The target is the thiol reductase thioredoxin from Alteribacter.

Target sequence: MIKQNRRTVVFVHTAMCGTCRLAERFLTIVEPMFENVTVVKADISFFPALAGEHKIESVPCVLYFIDGNRVDRQYAVHSVSYLYDTFSRFTTAKEDHT

Starting antibody Fv, with heavy (HC) and light (LC) chains each numbered sequentially: VH: QVQLQQPGAELVKPGASVKLSCKASGYNFAYSFMHWVKQRPGHGLEWIGEILPHRGLTNYNEKIQKKATLTADKSSSTAFMQLSSLTSEDSAVYYCARDDELLRLDVWGAGTTVTVSS VL: DILLTQSPAILSVSPGERVSFSCRASQSIESSLHWYQQRTNGSPRLLIKYASTLESGIPSRFSGSGSGTDFTLSINSVESEDIANYYCQQVFSTPLTFGSGTKLEIK

Folding the sequences together gives this model.
């Protein structure tokens, strides 16, 4: 999945997590504003290797991949505006390379 | 100046359907979840579900019998709830309420009183 | 589903008294609890968000506390305009649920 998409966002969560629910809502609002981004969800209890591989110390955690390479990791998902700004930078990073 | 306008009352017969409206103004209707809440006389508040108008994405209260279908019209900034197969247990006040992104219902409509009577 | 138990069903106090409303969750909801006021024939009104944060425009005599399973709404000096039903709501998981309410009466 991750290696098949140019820009992939992985939302790492678990059940019984109030802040994960908020982060999921923010992502639900923001994702459709960006056509070139795929958001996938990963329950950390089913993917424990992901925590070690990317040094995930808490949930919610949002991982950002370009061509299968992680370029960012965020724990503080404060608002729709915060994610919108992050997605904007994430989707324009390659366009700014000359 | 955020406002949610609901009609005051609807009288319907058992077995029929009714479509309740909630007209929003003063905020970005498409990108805020709209919630619907039921209140029967002498009872508390019961969450029915929510809709994100931009994509028509809905989440319903799975614990109760499904009576409601939520829709939204972005061009008129109006959310709708259709209640089907009405019985006397569906007689209640139905509120729409805006979500402020943080799962806080900060603005409520005045409610529509639905009376199911033969 | 997360059950919210509000107690007592009715609080009857004199003007100027301090009053507290109890809300208990059937499992930990962290601080994902809101408080609403509903006057007779009125719509619900958000008072306290996320257990302890006062909503803008709400009088400072209202306060909230608690986390986990036990939550309290307090009015430090009750006024006649505070006659209403008070509901807690959890937003930790779906379905979102409300408590059964506590009615505040003035003697």
């Amino acid at each position: 999945m991750i290696k098949q998409n140019r820009r992939t966002v992985v939302f790492v969560h678990t059940a019984m997590c109030g802040t994960c629910r908020l982060a999921e809502r923010f992502l639900t609002i923001v994702e459709p504003m960006f056509e070139n981004v795929t958001v996938v969800k990963a329950d950390i209890s089913f993917f424990p290797a992901l925590a070690g591989e990317h040094k995930i110390e808490s949930v919610p955690c949002v991982l950002y991949f370009i061509d299968g390479n992680r370029v960012d990791r965020q724990y503080a998902v404060h608002s729709v505006s915060y994610l919108y700004d992050t997605f904007s930078r994430f989707t324009t990073a390659k366009e700014d390379h000359t | 100046q955020v406002q949610l306008q609901q009609p005051g009352a609807e009288l319907v017969k058992p077995g029929a359907s009714v479509k309740l409206s909630c007209k929003a103004s003063g905020y970005n209707f498409a990108y805020s979840f709209m919630h619907w809440v039921k209140q029967r006389p002498g009872h508390g508040l019961e969450w029915i579900g929510e809709i994100l108008p931009h994509r028509g994405l809905t989440n319903y209260n799975e614990k109760i019998q499904k009576k409601a279908t939520l829709t939204a019209d972005k061009s008129s900034s109006t959310a709708f709830m259709q209640l089907s197969s009405l019985t006397s247990e569906d007689s209640a006040v139905y509120y729409c309420a805006r979500d402020d992104e943080l799962l806080r219902l900060d603005v409520w409509g005045a409610g529509t009183t639905v009376t199911v009577s033969s | 589903d997360i059950l919210l138990t509000q107690s007592p069903a009715i609080l009857s106090v004199s003007p100027g008294e301090r009053v507290s409303f109890s809300c208990r969750a059937s499992q930990s909801i962290e601080s994902s609890l809101h408080w609403y006021q509903q006057r007779t024939n009125g719509s619900p009104r958000l008072l306290i968000k996320y257990a302890s944060t006062l909503e803008s425009g709400i009088p400072s005599r209202f306060s909230g506390s608690g986390s986990g399973t036990d939550f309290t709404l307090s009015i430090n000096s009750v006024e006649s305009e505070d006659i209403a039903n008070y509901y807690c709501q959890q937003v930790f998981s779906t379905p979102l649920t409300f408590g059964s309410g506590t009615k505040l009466e003035i003697k």

All structures here are computed, and every verdict on binding comes from evaluating those models, not from measurement.

The first design carries LC S32F in CDR-L1, where the serine has no consistent contact with the target. It outperforms the starting antibody in silico and becomes the running best. Phe32 lies against target Gly18 and Leu22, while LC Glu30 gains a hydrogen bond to the Gly18 backbone and the LC Val91 backbone bonds to target Arg21. Glycine leaves the helix surface exposed, so a flat ring probably fills space that serine cannot reach.

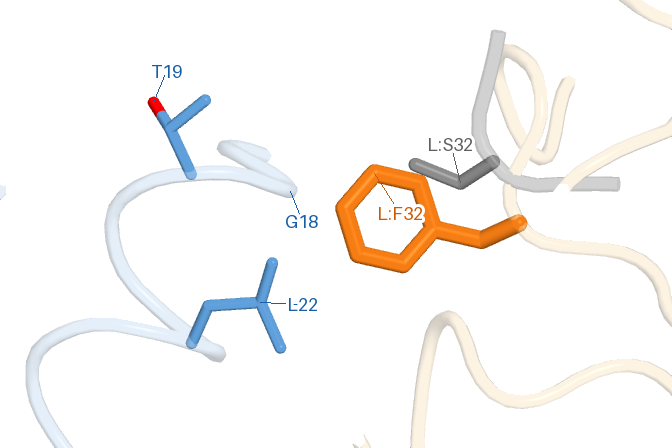
LC S32F beside target Gly18, Thr19 and Leu22, with the old side chain gray, the new one orange and the target's residues blue. Here and below, any dashes link polar atoms that lie close in one sampled model; the text counts only contacts that most of the models share.

Next is HC H54I in CDR-H2, replacing a histidine that rests on target Pro32. This design is predicted to bind better, so the mutation stays. Isoleucine keeps the contact and likely suits proline's nonpolar ring better. Neighboring HC Arg55 may contribute too: it now touches target Thr28, hydrogen-bonds to its backbone and forms a salt bridge with target Glu31.

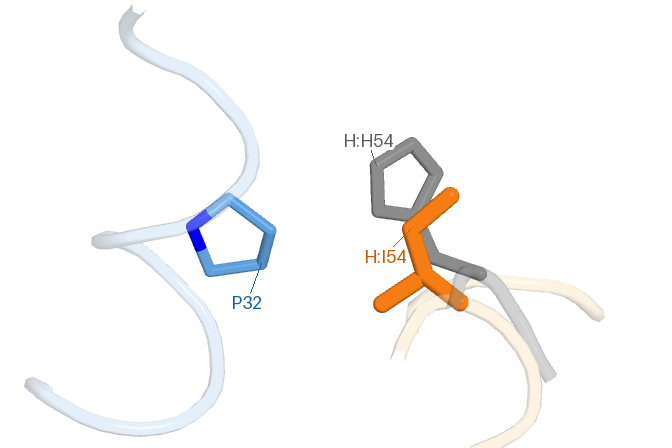
HC H54I next to target Pro32.

HC Y31L changes a CDR-H1 tyrosine that covers target Ile29 and Met33. The design comes out behind in the prediction and is dropped. Leucine reaches the same residues, and HC Glu101 gains a bond to the target Val80 backbone, but HC Phe33 leaves Ile29 and the bond between LC Val91 and Arg21 disappears. The broader ring may help seat the antibody as a whole.

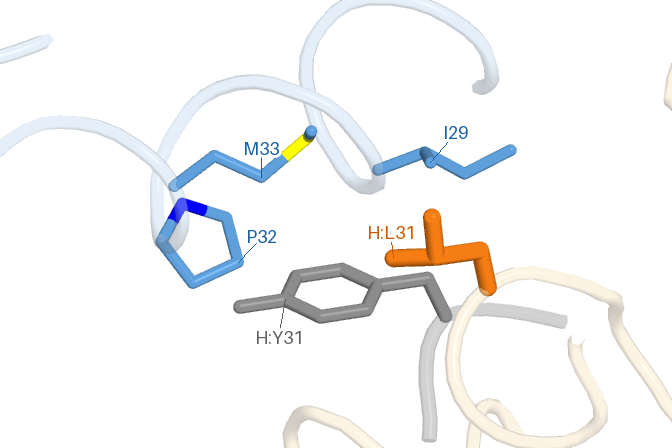
HC Y31L with target Ile29, Pro32 and Met33.

In CDR-L3, LC F92H swaps out a phenylalanine lying against target Met16 and Gly18. The result is a poorer predicted binder, and Phe92 remains. Histidine holds on to Met16 but loses Gly18, although LC Phe32 picks up target Thr19. A smaller, more polar ring presumably covers this patch less well.

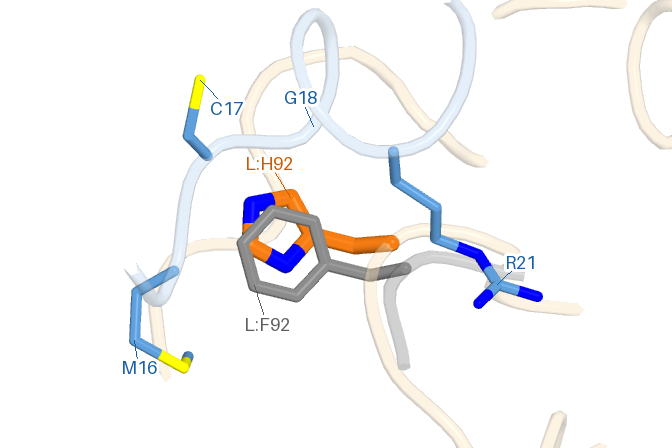
LC F92H near target Met16, Cys17, Gly18 and Arg21.

LC F32S puts the original serine in place of the ring on target Gly18 and Leu22. It underperforms the running best in silico, so phenylalanine is retained. Serine again makes no lasting contact, supporting the idea that this position needs enough bulk to reach the helix.

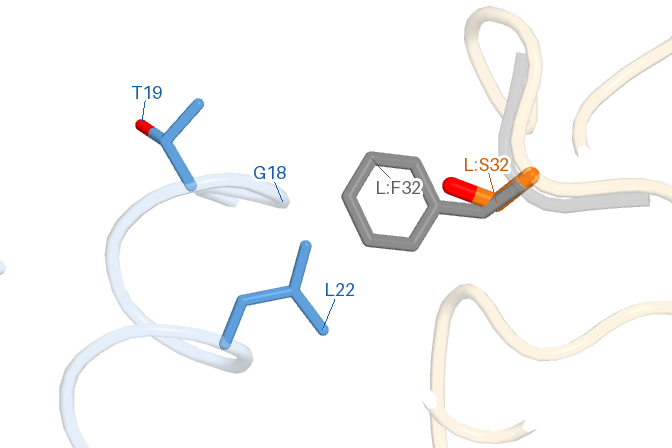
LC F32S with target Gly18, Thr19 and Leu22.

With LC T94D, the mutation falls on a CDR-L3 threonine that only grazes target Arg21. It is computed to be favorable and joins the running best. Asp94 forms a salt bridge with Arg21, and the LC Phe92 backbone gains a hydrogen bond to the same arginine. The likely benefit is a negative partner for a positive charge already within reach.

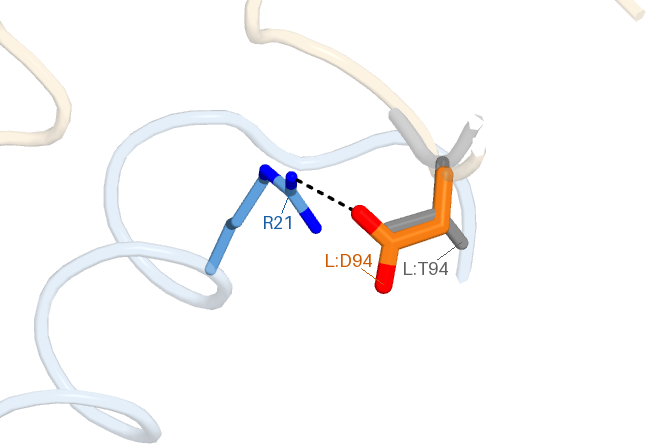
LC T94D beside target Arg21.

HC L103W enlarges a CDR-H3 leucine that sits against target Arg21 and Arg25. Predicted binding is about the same, and the mutation is not adopted. Tryptophan touches the same arginines while other contacts shuffle. HC Tyr31 trades target Ile29 for Pro32, HC Phe33 gains Thr28 and HC Glu101 gains Ile29. Meanwhile HC Leu52 loses Ile29, and HC Arg55 loses its bond to the Thr28 backbone. These changes may simply cancel.

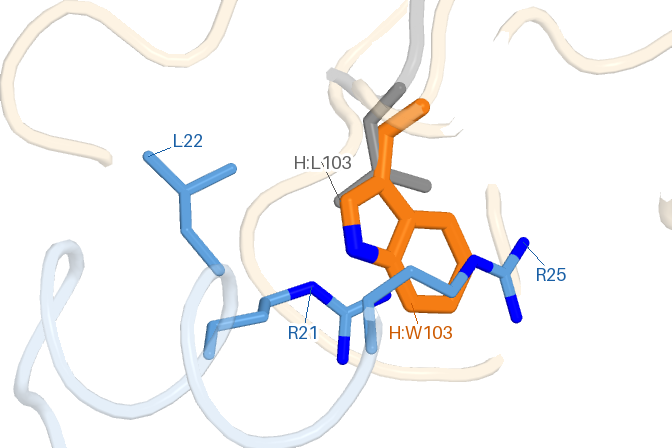
HC L103W among target Arg21, Leu22 and Arg25.

LC E30R reverses the charge of the CDR-L1 glutamate that hydrogen-bonds to the target Gly18 backbone. This design is predicted to bind far worse and is discarded. Its placement on the target is too uncertain to read contacts from. Gly18 begins a helix, where exposed backbone NH groups tend to welcome a carboxylate, so an arginine is plausibly a poor match.

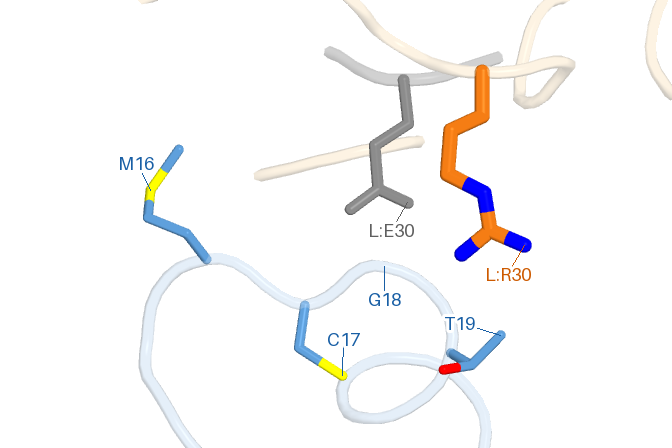
LC E30R with target Met16, Cys17, Gly18 and Thr19.

LC F32Y adds a hydroxyl to the ring resting on target Gly18 and Leu22. The prediction puts it roughly level with the running best, which keeps Phe32. Tyrosine preserves the packing and hydrogen-bonds to the backbone of target Gly18 and Thr19. Those bonds may only repay the cost of taking the hydroxyl out of water, leaving the ring as the useful part.

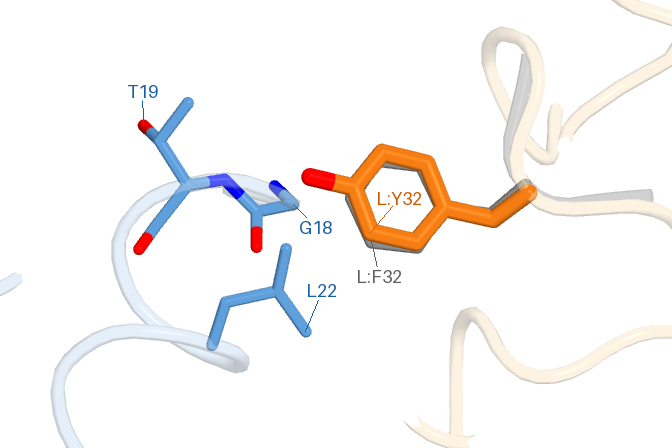
LC F32Y against target Gly18, Thr19 and Leu22.

Back in CDR-L3, LC V91S replaces a valine whose backbone bonds to target Arg21. The mutation is computed to be unfavorable and is left out. Ser91 only brushes Arg21, and both the LC Phe92 bond to Arg21 and the LC Glu30 bond to Gly18 vanish. Serine has the same backbone atoms, so valine's branched side chain probably matters by holding the loop in position.

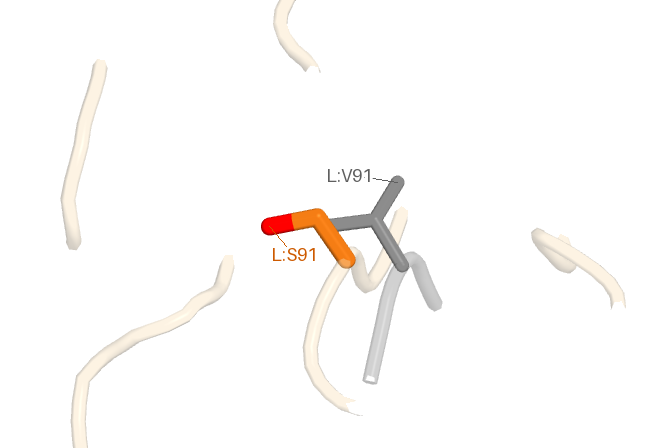
LC V91S, with no target residue close enough to be drawn.

HC E101F puts an aromatic ring where a CDR-H3 glutamate leans on target Val80. The design is a poorer predicted binder, so Glu101 stays. Phenylalanine keeps Val80 and also reaches target Ile29, which means the contacts alone do not explain the loss.

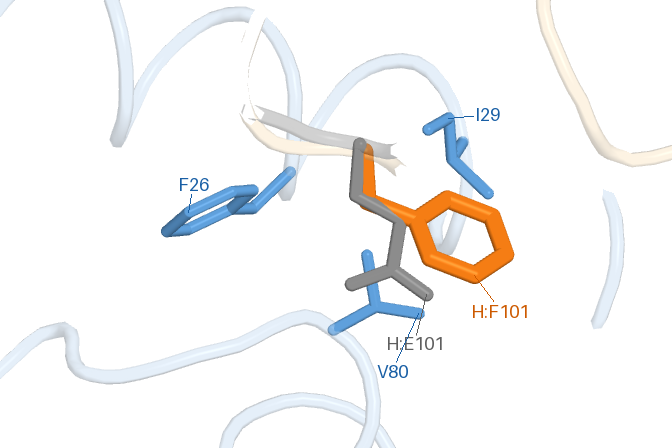
HC E101F near target Phe26, Ile29 and Val80.

The next design combines HC L102F + L103W + R104Y in CDR-H3. Beforehand, Leu102 touches target Phe26, Leu103 touches target Arg21 and Arg25, and Arg104 has no persistent contact. The combination comes out ahead in the prediction, and all three mutations carry forward. Phe102 and Trp103 keep their predecessors' partners, Tyr104 stays off the target, and HC Glu101 now meets Phe26. Larger rings may fill the interface better, or the loop may settle differently. L103W alone made little difference, and the other two have no separate test, so no single mutation can take the credit.

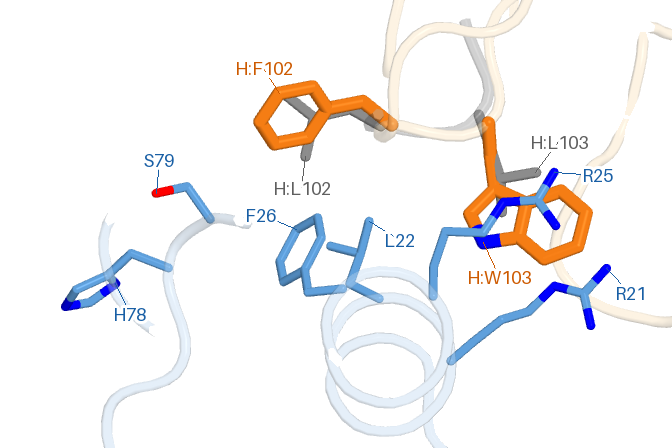
HC L102F and L103W with target Arg21, Leu22, Arg25, Phe26, His78 and Ser79.

LC S52T alters a CDR-L2 serine with no regular target contact. Predicted binding hardly moves, and the running best is unchanged. Threonine does not engage the target either, which probably explains the indifference.

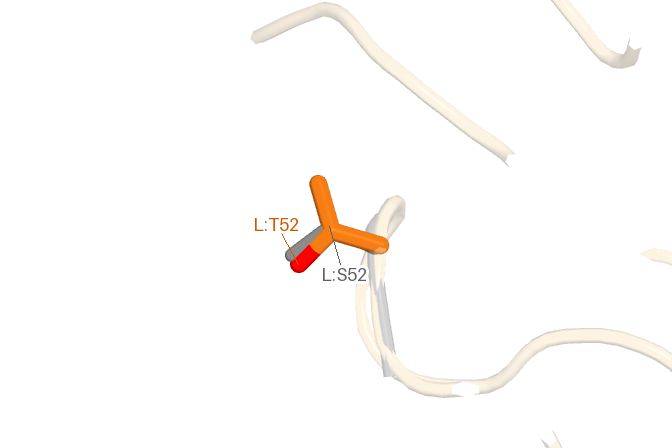
LC S52T, with no target residue near enough to show.

HC L57K introduces a charge at a CDR-H2 leucine that just skims target Thr28. It performs about as well in silico and is not kept. Lysine packs against Thr28, but HC Arg55 loses its packing and backbone bond there, along with its salt bridge to target Glu31. One long, positive side chain seems to displace another for no net gain.

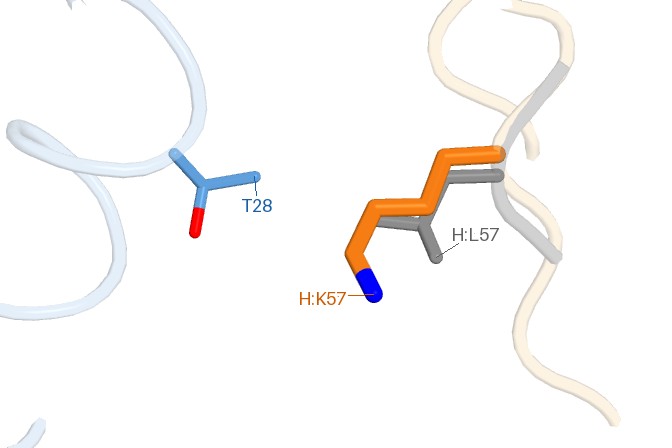
HC L57K beside target Thr28.

HC F33N + HC L52V + LC F32L shrinks several side chains at once. HC Phe33 lies on target Arg25 and Ile29, HC Leu52 on Thr28 and Ile29, and LC Phe32 on Gly18 and Leu22. The design falls far behind in the prediction and is set aside. No reliable binding pose emerges. Stripping nonpolar surface from both chains is a plausible cause, though the individual effects cannot be separated.

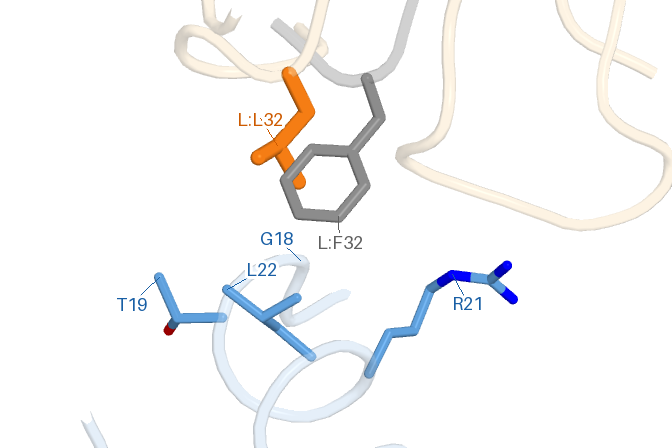
LC F32L with target Gly18, Thr19, Arg21 and Leu22.

The best design overall carries HC H54I + L102F + L103W + R104Y and LC S32F + T94D. It is predicted to bind far better than the starting antibody, with a confidently modelled interface.

Final sequence: VH: QVQLQQPGAELVKPGASVKLSCKASGYNFAYSFMHWVKQRPGHGLEWIGEILPIRGLTNYNEKIQKKATLTADKSSSTAFMQLSSLTSEDSAVYYCARDDEFWYLDVWGAGTTVTVSS VL: DILLTQSPAILSVSPGERVSFSCRASQSIESFLHWYQQRTNGSPRLLIKYASTLESGIPSRFSGSGSGTDFTLSINSVESEDIANYYCQQVFSDPLTFGSGTKLEIK

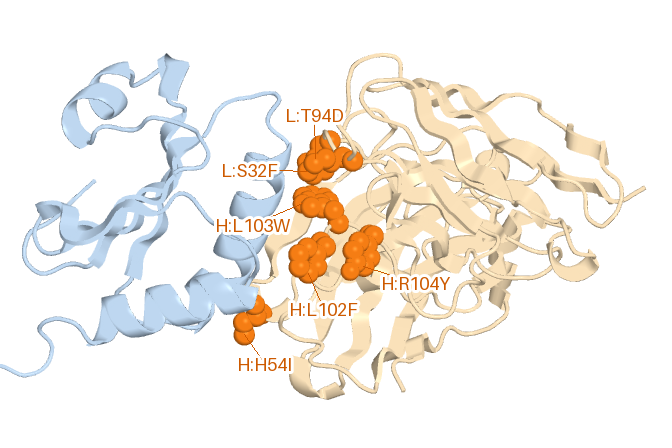
The whole final complex, with the target pale blue, the binder pale orange and side chains that differ from the start as orange spheres.

For this target, the predictions favor a binder that covers the helical stretch from Gly18 to Met33 with nonpolar side chains and pairs its charges. Around target Met16, Gly18 and Leu22, that means phenylalanine or tyrosine at LC 32, phenylalanine at LC 92 and glutamate at LC 30. Target Arg21 is best met by LC Asp94 and the CDR-L3 backbone, with valine retained at LC 91. Target Arg25 forms salt bridges with HC Glu50 and Asp99 and a hydrogen bond with HC His35, though these positions were never varied.

Further along, the models favor HC Tyr31 over target Ile29 and Met33, with HC Phe33 and Leu52 alongside, and HC Ile54 on Pro32. HC Arg55 supplies a partner for target Glu31. In CDR-H3, they prefer Glu101 near target Val80 and Phe26, and the aromatic trio at HC 102 to 104 taken together. The changes to avoid are arginine at LC 30, serine at LC 32 or 91, histidine at LC 92, leucine at HC 31, phenylalanine at HC 101, and shrinking several packing residues at once. An added contact does not by itself mean better predicted binding, especially when neighboring residues lose theirs.